Q: The target is an ASCH domain-containing protein from Vibrio, possibly just one domain of it: MAELVEAPSIDNLPFEVALIVRMPHIGHIVDGLKTWEMRSRSSKSGFAIGLIASKSGTIVGEAYFEKVLDPLTDEEYDSHFEKHRVPNSSNEMKEKYKYPWVLKNVKKYKNPIPYTHPSGAVIWVKMRDSIFGK

The starting binder is a helical minibinder of 89 residues: DDELISIIDSLIDKVFDFVDSNNFTDQQILALAKYYKKVLKFIKKNKKKAKKKKQKKLLKKLDMLEDVLDDAGSFEVRERAKEIIKEAQ

What does the site on the target look like?

A: It includes basic residues such as R22, R41 and K55, a helix carrying E92, M93 and K96 with Y97 just beyond, and a loop from Y115 to I123 that runs into a strand. All structures and changes in binding here are predictions, not measurements. The starting binder has no reliable placement on the target, so its contacts are unknown. It is the first incumbent, the best design so far, on which each mutant is built and against which it is judged.

Q: If F16A goes into the binder's first helix, is the predicted complex more or less stable?

A: Less stable. The mutant has no dependable pose either, so contacts cannot explain the loss.

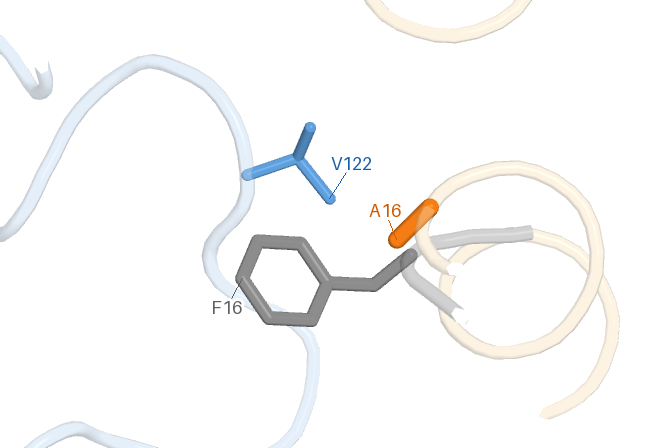
F16A near target V122, with the old binder overlaid on the new pose; in close-ups the old side chain is gray, the new one orange and target residues blue. Dashes in these pictures mark polar contacts in a single prediction; the text goes by what most predictions agree on, which may be fewer bonds.

Q: Is predicted binding lost with N23T, in the loop after that helix, plus F75E in the fourth helix?

A: Yes, it declines. The placement stays uncertain, and the two substitutions cannot be judged separately.

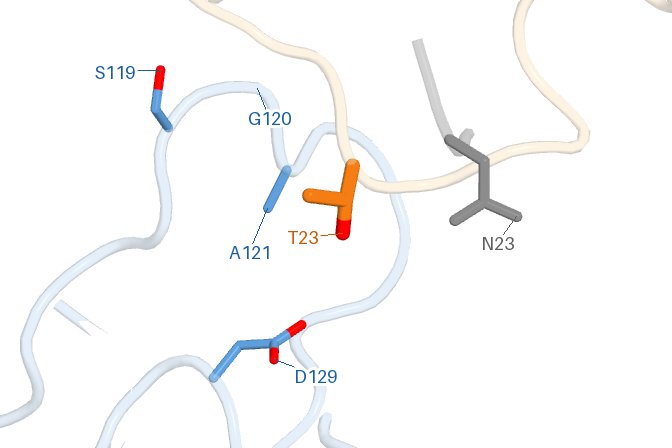
N23T with target S119, G120, A121 and D129.

Q: How does R80K, in the fourth helix, rate for predicted affinity: positive, negative or null?

A: Negative, most likely. Lysine keeps the charge but has fewer hydrogen-bonding options than arginine, which may matter, though there is no trustworthy pose to show it.

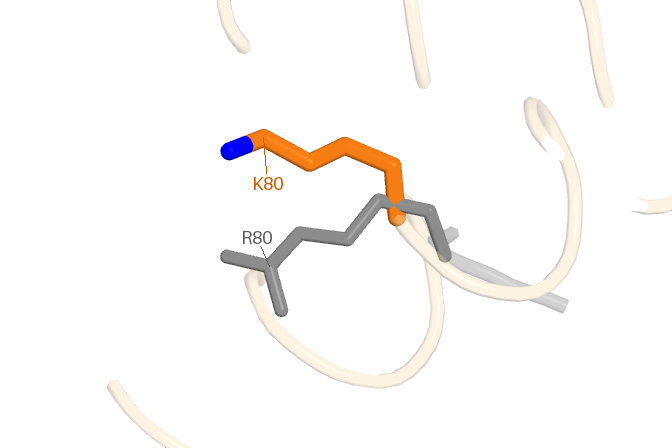
R80K, with the old binder overlaid on the new pose and no target residue near enough to draw.

Q: How is modelled binding affected by D17H in the first helix and D26G in the second?

A: Negatively. Two negative charges go, and glycine tends to loosen a helix, but with the pose unresolved these are only possible causes.

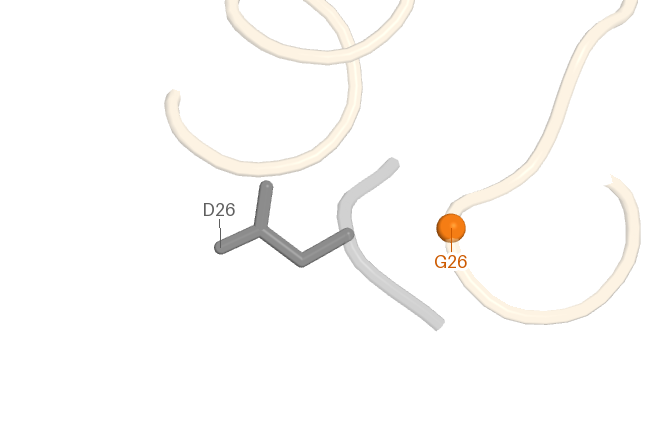
D26G, with the old binder overlaid on the new pose and no target residue within drawing range.

Q: I'm deciding whether to order F24V, a loop substitution. Is it expected to bind better or worse than the incumbent?

A: Worse. A large aromatic side chain becomes a small branched one, and the binder still finds no clear position.

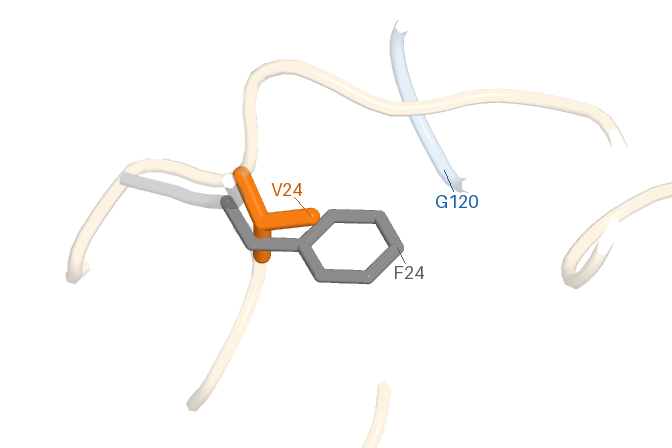
F24V near target G120, with the old binder overlaid on the new pose.

Q: With F16E, and D71L in the third helix, is the computed complex more or less stable?

A: Less stable. One position gains a charge and the other loses one, and no reliable structure tells which matters.

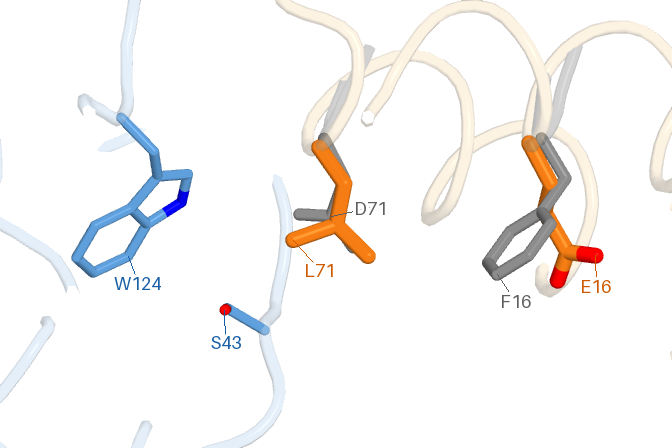
F16E and D71L with target S43 and W124, the old binder overlaid on the new pose.

Q: Is binding predicted to be lost with D13E, in the first helix, together with F24L?

A: Yes, it falls. Both substitutions preserve the general chemistry, and the contacts remain unknown.

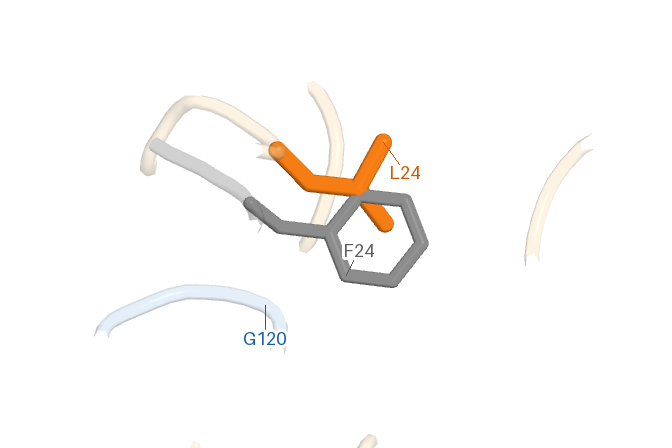
F24L near target G120, with the old binder overlaid on the new pose.

Q: Rate K61H with A72I, both in the third helix, for expected affinity.

A: Negative, most likely. Again no credible pose emerges to supply a reason.

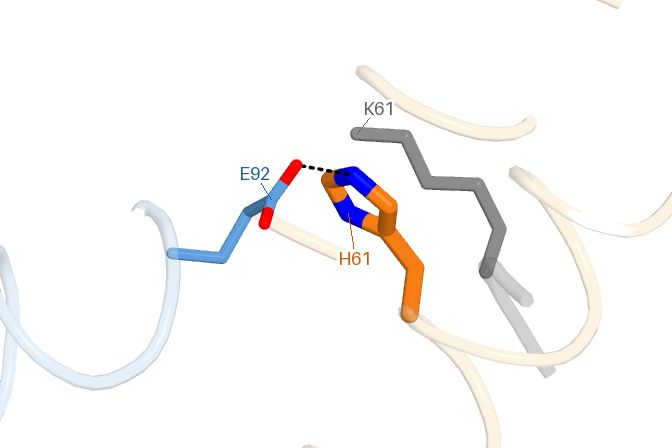
K61H beside target E92.

Q: How is predicted binding affected by F16M with F24I?

A: Negatively, and the pose is still unsettled. All three aliphatic replacements for F24 fare worse, so its ring may be useful, although only the valine is tested alone.

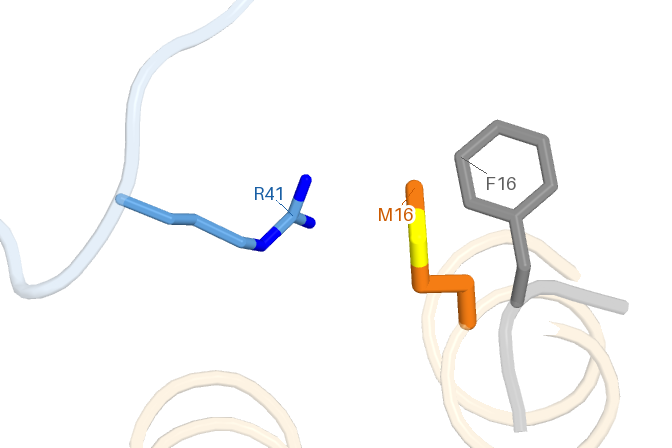
F16M near target R41, with the old binder overlaid on the new pose.

Q: Suppose I order D70E, in the third helix, with F75Y. Should it bind better or worse than the incumbent?

A: Better; predicted binding improves, and a credible pose appears. Binder E70 rests against target R22 and forms a salt bridge with K55, while binder Y75 also lies against K55. Glutamate's extra methylene plausibly helps it reach the lysine, but neither substitution can take the credit alone. This mutant becomes the incumbent.

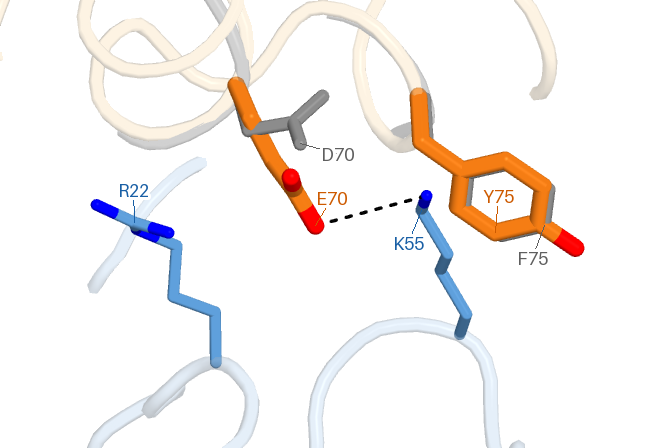
D70E and F75Y with target R22 and K55.

Q: Binder M64, in the third helix, only grazes target S90. If M64F goes in, is the modelled complex more or less stable?

A: Much more stable. F64 nestles against target E92, M93, K96 and Y97. The likely reason is that a broad, rigid ring covers the nonpolar surface offered by the methionine, the tyrosine and the stems of the two charged residues.

The binder also shifts. Its D17 and D20 form salt bridges with target R41, and the backbone hydrogen bond to R41 passes from binder V19 to F16. Binder D9 and D13 no longer sit close to target E92, which probably relieves repulsion. M64F is carried forward.

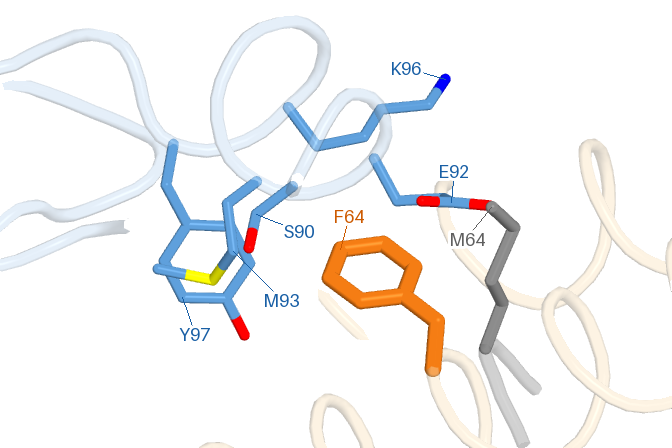
M64F with target S90, E92, M93, K96 and Y97.

Q: Binder D17 now pairs with target R41, and Y75 leans on K55. Is predicted binding lost with D17Y and Y75D?

A: Yes, it declines sharply. D75 gains a salt bridge with target K55, while Y17 makes a backbone hydrogen bond to R41 in place of the charge pair. The pose moves: binder D20, E70 and E83 gain polar contacts with target S40, R22 and S119, respectively, but F16 and D20 lose their bonds to R41, and N23 its bond to K126. The new contacts apparently fail to make up for the old arrangement. Both mutants with an acid at position 75 fare worse, though each carries a second substitution.

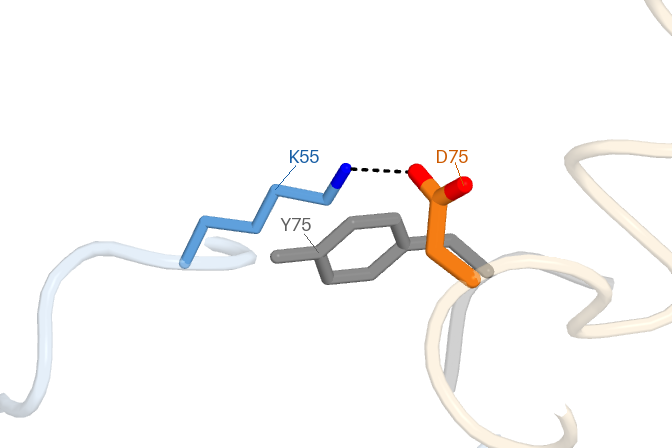
Y75D beside target K55, with the old binder overlaid on the new pose.

Q: Binder D71 lies against target R22 and Y97, with a salt bridge to the first and a hydrogen bond to the second. Binder R80 contacts P118 and S119, hydrogen bonding to the serine. Rate D71F with R80H for predicted affinity.

A: Strongly negative, most likely, and the pose is no longer reliable. Phenylalanine can make neither of the aspartate's polar bonds, and histidine may be too short to reach S119. Either could be responsible.

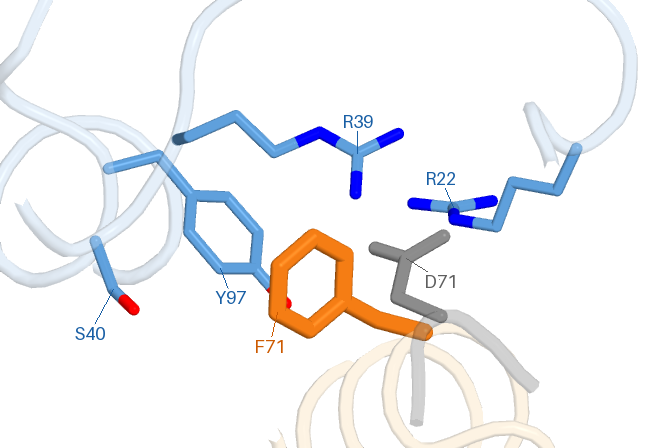
D71F with target R22, R39, S40 and Y97.

Q: Binder Y36, in the second helix, just brushes target V122. E70 touches R22, hydrogen bonds to S54 and pairs with K55. How is computed binding affected by Y36N with E70D?

A: Very negatively, with no dependable pose left. Every design with aspartate at 70 lacks one, which suggests that reach matters as well as charge. However, Y36N could also disturb the binder's own fold.

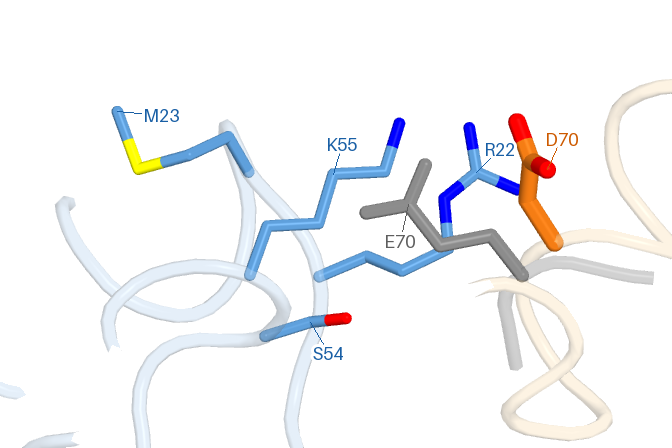
E70D with target R22, M23, S54 and K55.

Q: I'm considering D71L with I84H. D71 bonds to target R22 and Y97, while I84, in the fourth helix, hardly meets S119. Is the mutant expected to bind better or worse?

A: Far worse, and its placement becomes uncertain. All three mutants with a hydrophobic residue at 71 fare worse. None isolates that substitution, but together they suggest that the target's arginine and tyrosine need a polar partner.

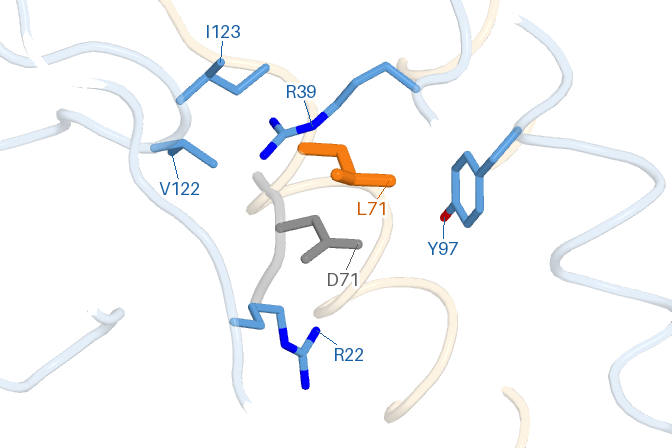
D71L with target R22, R39, Y97, V122 and I123.

Q: Binder F16 sits against target S40, K96 and Y97, with its backbone bonded to R41. A72 lightly touches V122 and I123. With F16M and A72N, is the predicted complex more or less stable?

A: More stable. M16 keeps the same partners and N72 remains a glancing contact, so the local contacts don't explain the gain. Elsewhere, binder F18 and D20 settle against target V122, and D20 hydrogen bonds to the backbone of I123. The salt bridges from D17 and D20 to target R41 disappear, as does the bond from N23 to K126.

A closer fit along the target's loop may outweigh those losses. F16M is also part of an earlier mutant that fares worse, so its value may depend on its companions. Both substitutions are kept.

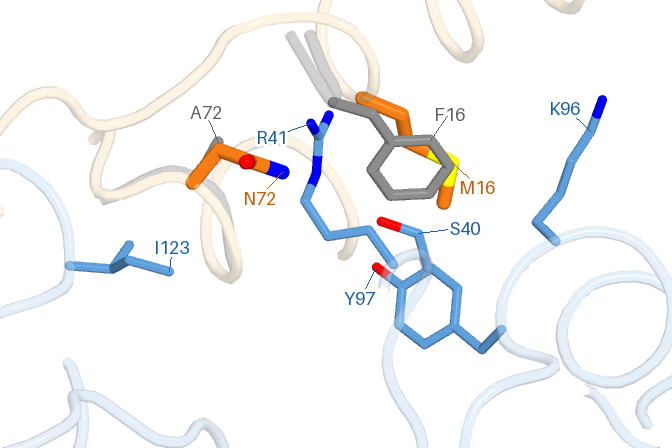
F16M and A72N with target S40, R41, K96, Y97 and I123.

Q: Which design is best overall?

A: That last mutant, carrying F16M, M64F, D70E, A72N and F75Y. It has a confidently modelled interface and is predicted to bind far better than the start.

Its sequence is: DDELISIIDSLIDKVMDFVDSNNFTDQQILALAKYYKKVLKFIKKNKKKAKKKKQKKLLKKLDFLEDVLEDNGSYEVRERAKEIIKEAQ

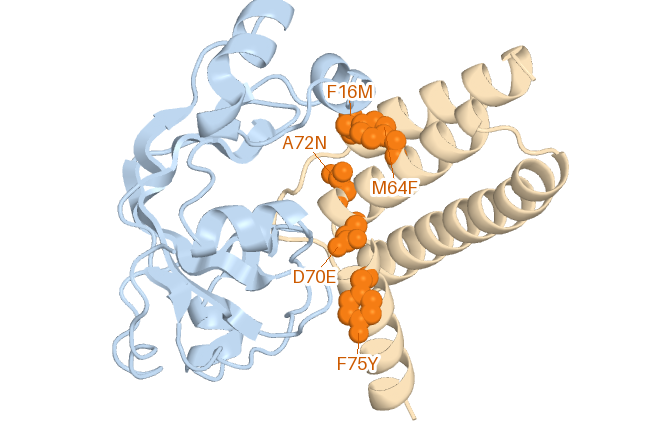
The final complex, with the target pale blue, the binder pale orange and side chains that differ from the start as orange spheres.

Q: What does this target want from a binder?

A: The predictions favor an aromatic ring at binder position 64, against target M93, K96 and Y97; this is the one gain traced to a single substitution. Nonpolar I12, M16 and V68 add packing around that patch, and D13 pairs with target K96.

They also favor acids facing target R22 and K55: aspartates at binder 67 and 71, and the longer glutamate at 70, with Y75 lying along the lysine. Across the target's P118 to W124 stretch, binder D20, N22, N23 and F24 hydrogen bond to the backbone, F18, F24 and V77 cover V122, and D26 and R80 bond to S119. Several of these positions are never varied, so their role rests on the modelled structure alone.

The predictions argue against hydrophobic residues at 71, a shorter acid at 70, acids at 75, and replacing F24 or R80, though much of that evidence comes from paired substitutions. They also caution against chasing salt bridges for their own sake: a mutant that gains one to target K55 fares far worse, while the best design gives up two to R41.